The target was a DUF86 domain-containing protein from Cytophagales.

Target sequence: MDNQEIINQHLVRIVDLLGEVLAQVKGMDYQTFESNEQVKDTVYENLQEIGQAADELTRHNTFPEDLEVIANLKNFNGATYNQVTETNHQMVFGVIQNDFEEIIDIITEHELYQNRLS

Starting binder sequence: QEKSESEKEKERLIRRYLFMKKMAQFGLIKAEFMVERGEMSPEDYEEFVAELEAELEAKFEKVLAQ

In silico complex, binder last:
């Protein structure tokens, strides 16, 4: 079994999901995000999938440590368990707004992500 | 105003540390809900917190070391 192909598939999925979340909140301020239950439900569903993919990735013995940002994404696993409180939604919205573009850049610039085309 | 490569690398390390802190805080909020719902024991919660604090401390030391 080729672990690098499995890693690449999960990296592609994580990047696609991160991009979907960014698109879902594009142009919103926090009040718009917090008041829109359908957008929040979809965002939290996608965050859960990101966390699950990250958790699966980090279980492989050959997972590269220079992508440690992926280990941090594991904490999105279980995002659907958060209560609908203002503090939780503010923190989630802030992470999307402040961090997701850099995370996408880190992953897409990595050799393991780009190797899917070779 | 142009920054040196060393300054750019330190800024990247700081941003990644700050991201790690935000994600640890989110993980703590999740764990607190799990304890409240009986899905995680208080003992498992304390162990989870200790592991997160150790990871944050180790990452911060890397930031200080350059």
């Amino acid at each position: 079994m080729d672990n690098q192909e499995i890693i690449n598939q999960h990296l592609v999925r994580i990047v696609d999901l991160l991009g979907e979340v960014l698109a879902q909140v594009k142009g919103m301020d926090y009040q718009t995000f917090e008041s829109n239950e359908q957008v929040k439900d979809t965002v939290y569903e996608n965050l859960q999938e990101i966390g699950q993919a990250a958790d699966e990735l980090t279980r492989h013995n050959t997972f590269p440590e220079d992508l440690e940002v992926i280990a941090n994404l594991k904490n999105f696993n279980g995002a659907t368990y958060n209560q609908v409180t203002e503090t939780n939604h503010q923190m989630v919205f802030g992470v999307i707004q402040n961090d997701f573009e850099e995370i996408i850049d880190i992953i897409t610039e990595h050799e393991l992500y780009q190797n899917r085309l070779s | 105003q142009e920054k040196s490569e060393s300054e750019k690398e330190k800024e990247r390390l700081i941003r990644r540390y700050l991201f790690m802190k935000k994600m640890a805080q989110f993980g703590l909020i999740k764990a607190e809900f799990m304890v409240e719902r009986g899905e995680m024991s208080p003992e498992d919660y304390e162990e989870f917190v200790a592991e997160l604090e150790a990871e944050l401390e180790a990452k911060f030391e890397k930031v200080l070391a350059q």

All structures and binding outcomes described here were predicted by computation, and none was measured in an assay.

## Mutant 1

With R16I, M23I and A24T, the binder was predicted to engage the target more strongly. In its first helix, Ile16 lay against target Val69 and Ile106, where arginine had only grazed Ile106. Ile23 kept target Asn72 and Phe76 and added Leu73, giving up methionine's contact with Val95 and backbone hydrogen bond to Asn75. Thr24 formed a hydrogen bond to target Asn72. Branched hydrocarbon plausibly suited this largely nonpolar patch, although no swap could be credited alone. This mutant became the parent sequence.

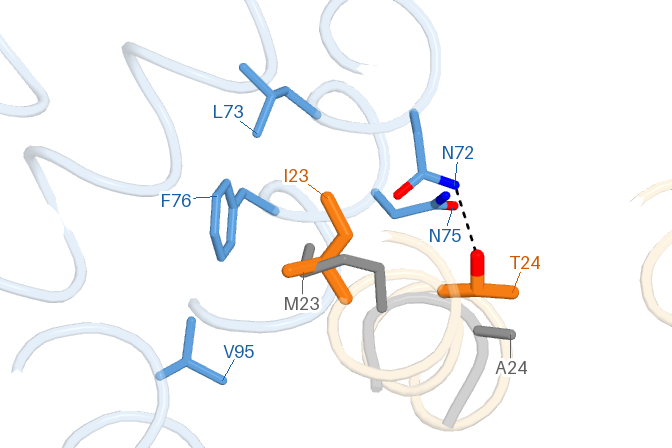
M23I and A24T near target Asn72, Leu73 and Phe76, with old side chains gray, new ones orange and target residues blue. Dashes in these pictures mark polar contacts in a single prediction; some don't hold up in repeat predictions, and the text doesn't count them.

## Mutant 2

Predicted affinity after R12A stood below that of the parent sequence. Binder Arg12 had rested against target Ile106, and with alanine the binder could not be placed reliably. Arginine's long aliphatic stem may have helped cover that hydrophobic residue. The swap was discarded.

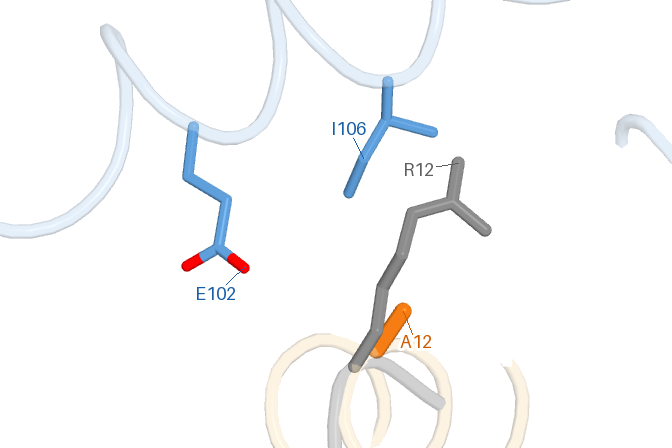
R12A laid onto the earlier design's pose, beside target Glu102 and Ile106.

## Mutant 3

The mutant carrying K22Y and I29M was modelled to bind less strongly than the parent sequence. Binder Lys22 had touched target Val95 and formed a salt bridge with Asp99, while Ile29 had met target Asn82. No dependable pose emerged. Tyrosine cannot supply lysine's positive charge, a possible cause, but the swaps were not separated. Neither was kept.

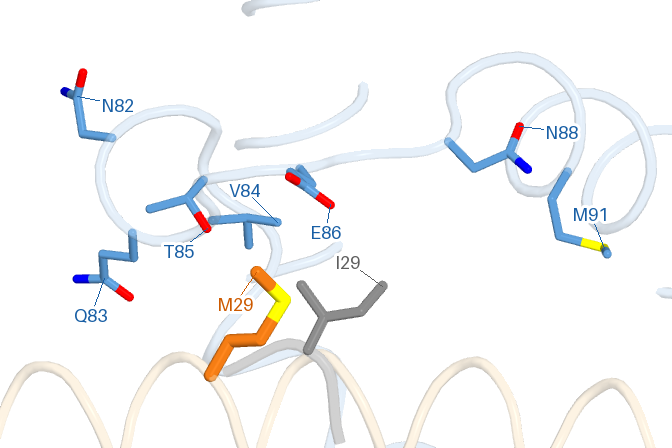
I29M with target Asn82, Asn88, Met91 and nearby residues.

## Mutant 4

F19I amounted to an upgrade in predicted binding. Binder Phe19 had reached target Val69, Leu73, Val95, Asp99, Phe100 and Ile103, whereas isoleucine met Asp99, Glu102 and Ile103. The binder shifted, and its Lys30 gained a backbone-to-backbone hydrogen bond with target Gly78. The smaller side chain may have let the helix settle more favorably despite its narrower reach. F19I was carried forward.

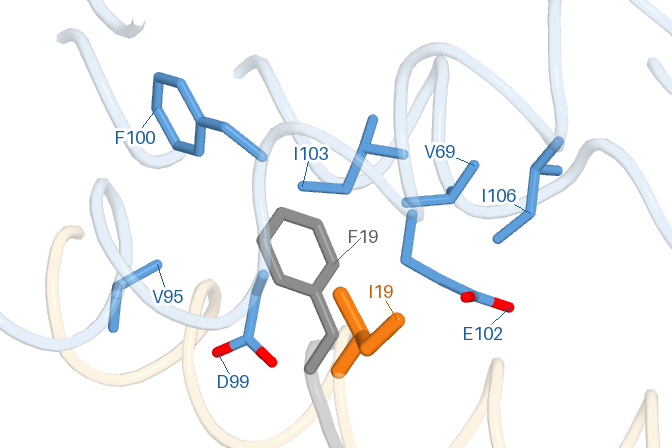
F19I among target Val69, Asp99, Phe100, Glu102 and Ile103.

## Mutant 5

Set against the parent sequence, the K22R and K59Q mutant was far superior in computed binding. Binder Arg22 retained the salt bridge to target Asp99, while contact with Val95 passed to binder Ile23. In the second helix, Gln59 only brushed target Glu68, losing lysine's salt bridge. Arginine's broad guanidinium group may have paired better with aspartate, but the contacts did not account for so large a gain. Both swaps entered the parent sequence.

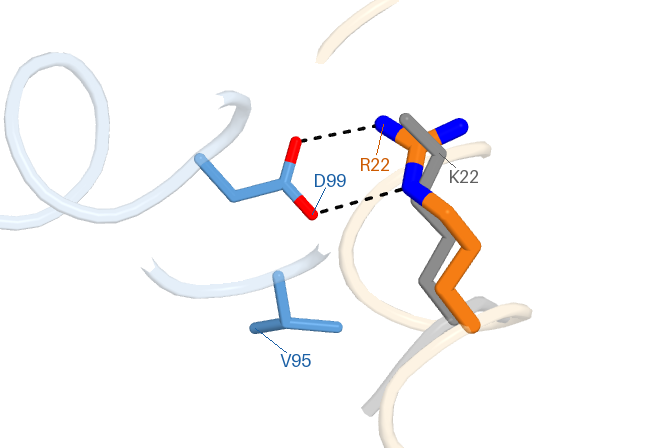
K22R beside target Val95 and Asp99.

## Mutant 6

When F26L, F33H and E55Q were introduced, predicted binding declined. Binder Leu26 still met target Phe76, Met91 and Val92, but no longer reached Gly78, Ala79 or Val95. His33 lost phenylalanine's contact with target Asn82, and neutral Gln55 gave up the salt bridge to target Lys74. The pose also moved, drawing binder Lys30, Met34 and Arg37 away from target Tyr81. Any of these losses could have contributed, and the swaps were dropped.

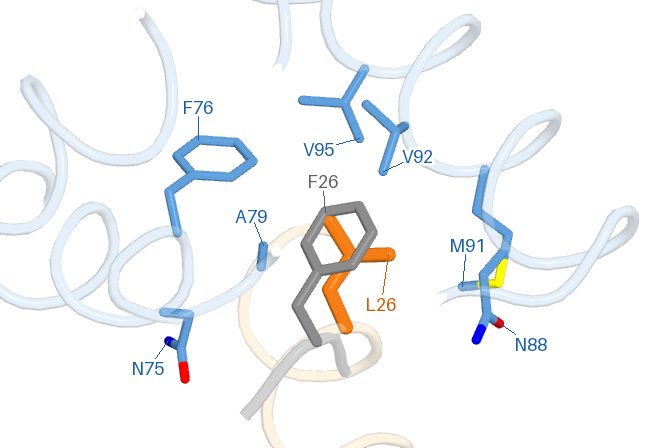
F26L with target Phe76, Ala79, Met91, Val92 and Val95.

## Mutant 7

On taking up I29M and K62A, the binder was expected to engage the target far more weakly. Met29 kept contact with target Met91 and added Thr87. Ala62, in the second helix, could not reproduce lysine's hydrogen bond to the backbone of target Glu65, and the salt bridge between binder Glu55 and target Lys74 also disappeared. A loosened second helix was a plausible explanation. The parent sequence was retained.

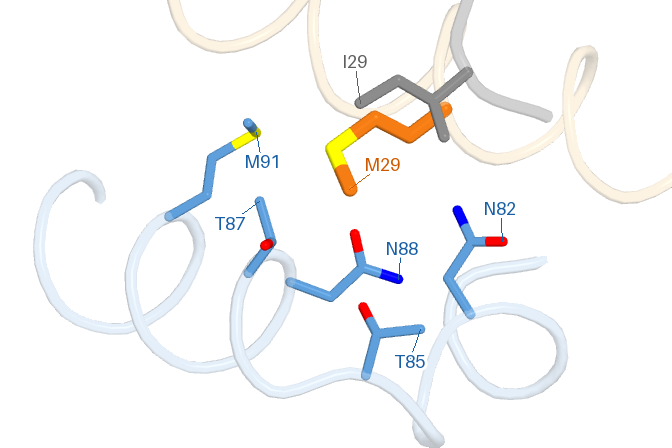
I29M near target Thr87, Asn88 and Met91.

## Mutant 8

Computed affinity after Q1M and I29M stood about level with that of the parent sequence. The binder's first residue made no lasting target contact in either form, and Met29 lay against target Met91 as isoleucine had. Methionine thus appeared tolerable at position 29, pointing to K62A as the likelier cause of the preceding loss. Neither swap was adopted.

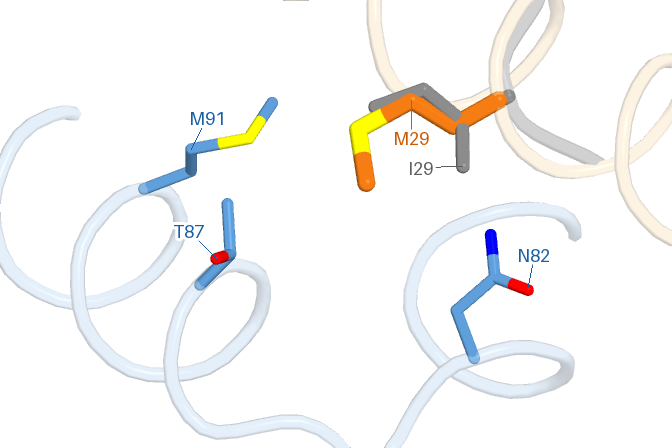
I29M beside target Asn82, Thr87 and Met91.

## Mutant 9

The K30M mutant was predicted to bind much less strongly than the parent sequence. Binder Lys30 had lain along target Gly78 and Tyr81, whereas methionine only skimmed Gly78 and Ala79. Binder Ile23, Phe26 and Phe33 also lost contact with target Leu73, Gly78 and Asn82, respectively. Since methionine is similar in length, lysine's charged tip probably mattered near the target's backbone carbonyls and tyrosine ring. Lysine was kept.

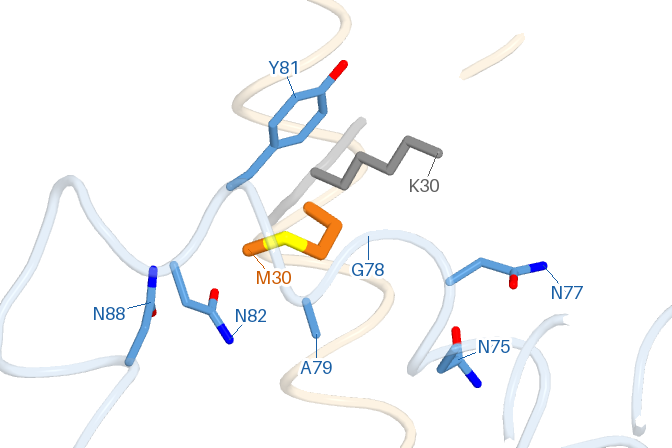
K30M with target Gly78, Ala79, Tyr81 and their neighbors.

## Mutant 10

K62E represented a downgrade in modelled binding. Glutamate at this binder position lost the hydrogen bond to the backbone of target Glu65 and found no stable partner. A carboxylate cannot donate that bond, and nearby target Glu65, Asp66 and Glu68 may also have repelled it. The swap was rejected.

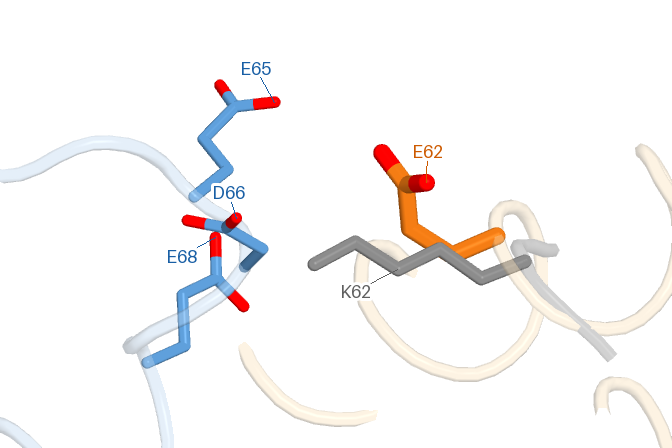
K62E near target Glu65, Asp66 and Glu68.

## Mutant 11

Compared with the parent sequence, the I16V and Q59D mutant was inferior in predicted binding. The shorter binder Val16 scarcely reached target Ile106, and Asp59 placed a negative charge close to target Glu68. Binder Phe26 also lost target Gly78 and Ala79. Thinner hydrophobic contact and charge repulsion were both plausible causes, and neither swap was retained.

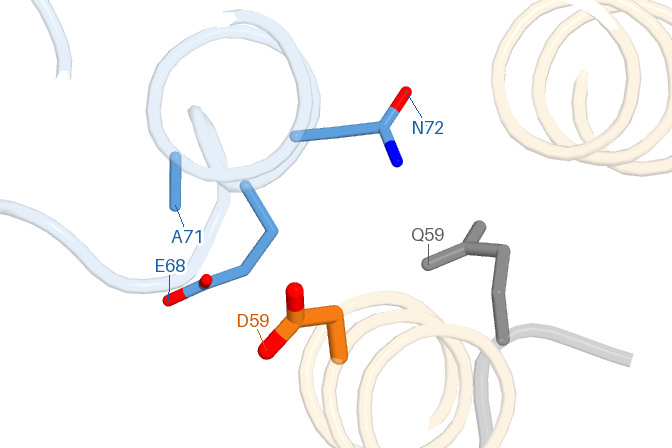
Q59D near target Glu68, Ala71 and Asn72, with the old binder laid onto the new pose.

## Mutant 12

When K62N was introduced, computed binding fell. Binder Asn62 made no persistent target contact, so the hydrogen bond to the Glu65 backbone was again lost. Because a neutral hydrogen-bond donor also fared worse, repulsion could not be the whole explanation at this position. Lysine's reach and positive charge probably suited the acidic site, and it stayed.

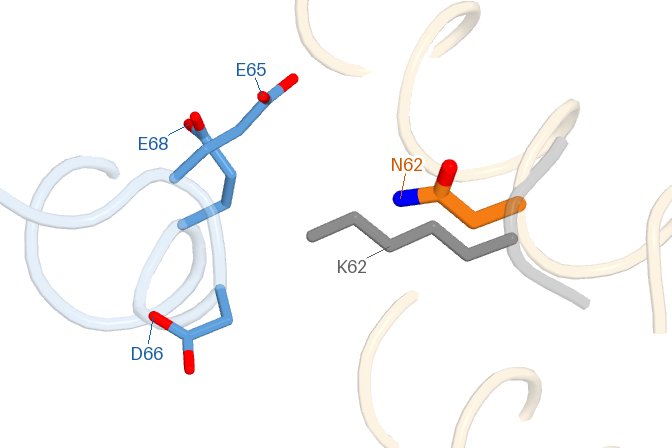
K62N beside target Glu65, Asp66 and Glu68.

## Mutant 13

With L18E, Q25M and I29M, the binder's predicted engagement was essentially preserved. Position 18 had no steady partner on the target before or after. Met25 grazed target Met91 as glutamine had, and Met29 maintained its contact with the same residue. These positions appeared permissive, and the parent sequence was left unchanged.

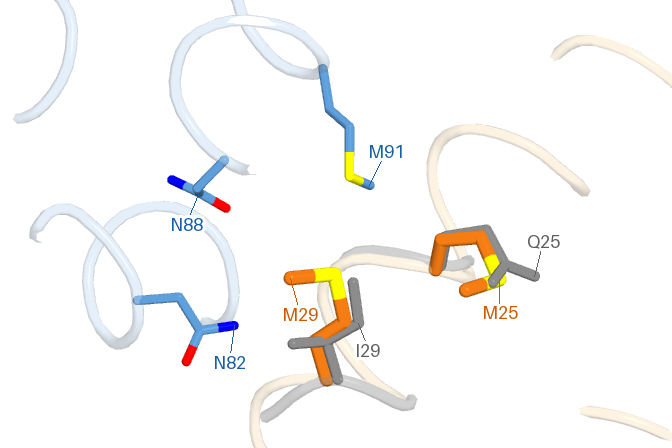
Q25M and I29M near target Asn82, Asn88 and Met91.

## Mutant 14

Expected affinity after R37N remained close to that of the parent sequence. Binder Arg37 had leaned against target Tyr81 and hydrogen-bonded to it, while asparagine made only glancing contact. That interaction, at the edge of the interface, apparently contributed little. The swap was not carried forward.

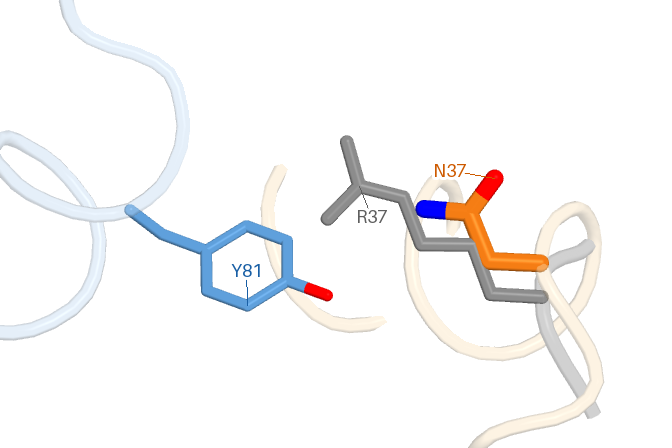
R37N beside target Tyr81.

## Mutant 15

The mutant combining I23L, F26A and M34F was computed to bind far less strongly, and it had no reliable pose. Binder Ile23 and Phe26 had together covered the hydrophobic surface around target Leu73, Phe76, Met91, Val92 and Val95, while Met34 had touched target Tyr81. Removing the Phe26 ring was the most evident loss, although its effect was not isolated. All three swaps were discarded.

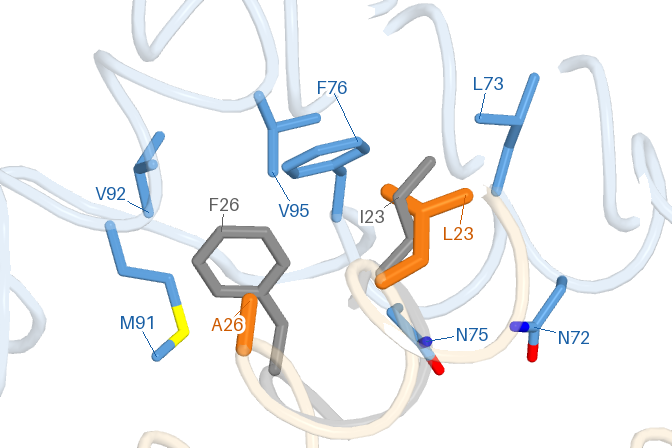
I23L and F26A with target Leu73, Phe76, Met91, Val92 and Val95.

## Mutant 16

Together, I23A, T24Q and Q25M were a step down in predicted binding. Binder Ala23 kept target Asn72 and Phe76 but fell short of Leu73 and Val95. Gln24 preserved the hydrogen bond to target Asn72, and Met25 settled against target Met91, while binder Arg37 left target Tyr81. Lost hydrophobic bulk at position 23 seemed the likeliest cause. The parent sequence was kept.

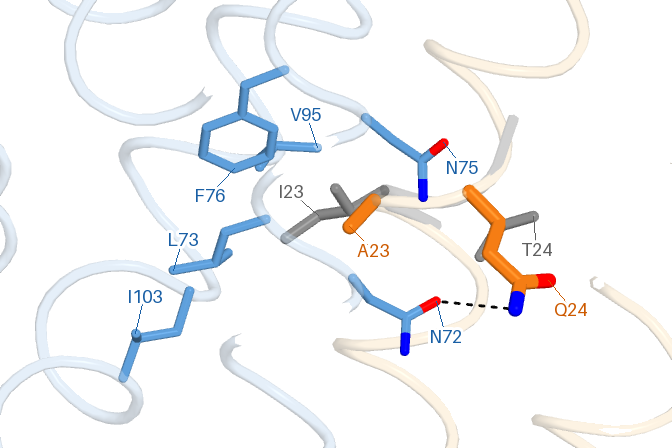
I23A and T24Q near target Asn72, Leu73, Phe76 and Val95.

## Mutant 17

Set against the parent sequence, the E53D mutant was practically indistinguishable in modelled binding. Neither acidic side chain, in the binder's second helix, made sustained contact with the target, consistent with a position outside the interface. The swap was not adopted.

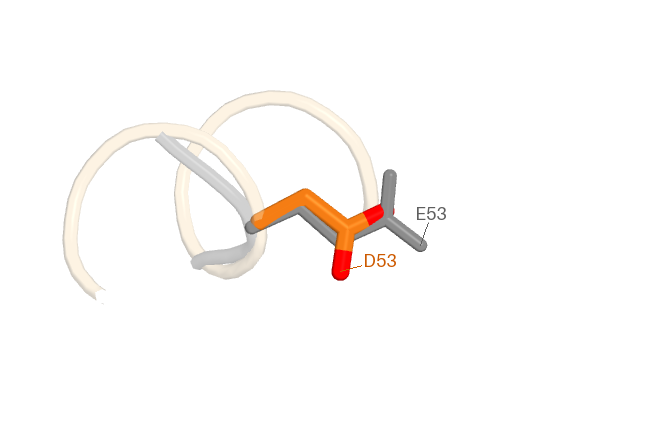
E53D, with no target residue close enough to be drawn.

## Final design

The best design was mutant 5, which carried R16I, F19I, K22R, M23I, A24T and K59Q. It had a confidently modelled interface and was predicted to bind far better than the starting binder.

Final binder sequence: QEKSESEKEKERLIRIYLIMKRITQFGLIKAEFMVERGEMSPEDYEEFVAELEAELEAQFEKVLAQ

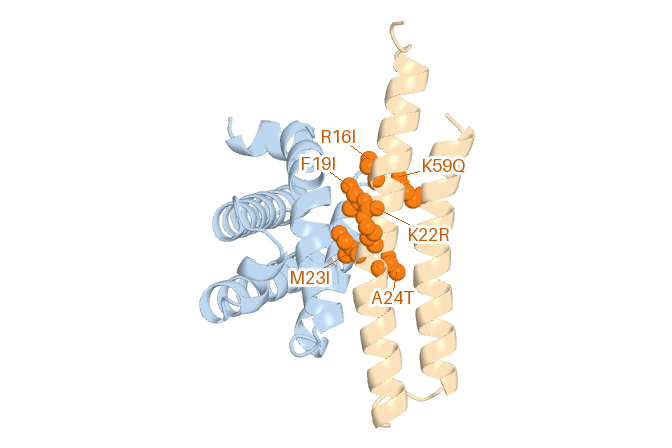
The whole final complex, with the target pale blue, the binder pale orange and side chains that differ from the start as orange spheres.

## What the target favored

The predictions favored a hydrophobic stripe along the binder's first helix: Ile16 against target Ile106, Ile19 against Ile103, Ile23 against Leu73, Phe76 and Val95, and the Phe26 ring across Phe76, Met91 and Val92. Isoleucine was preferred to phenylalanine at position 19. Mutants with smaller residues at 16, 23 or 26 fared worse, though always alongside other swaps.

Around this stripe, the favored design paired binder Arg15 with target Glu102, Arg22 with Asp99, Thr24 with Asn72 and Glu55 with Lys74. Single swaps supported retaining binder Lys30 by target Gly78 and Tyr81, Lys62 by the Glu65 backbone, and, in an earlier parent sequence, Arg12 by Ile106. Binder positions 1, 18, 25, 29, 37 and 53 tolerated the replacements tried, at least in the final parent sequence. The predictions argued against replacing Lys30 or Lys62, thinning the hydrophobic core, or placing acidic side chains near target Glu65, Asp66 and Glu68.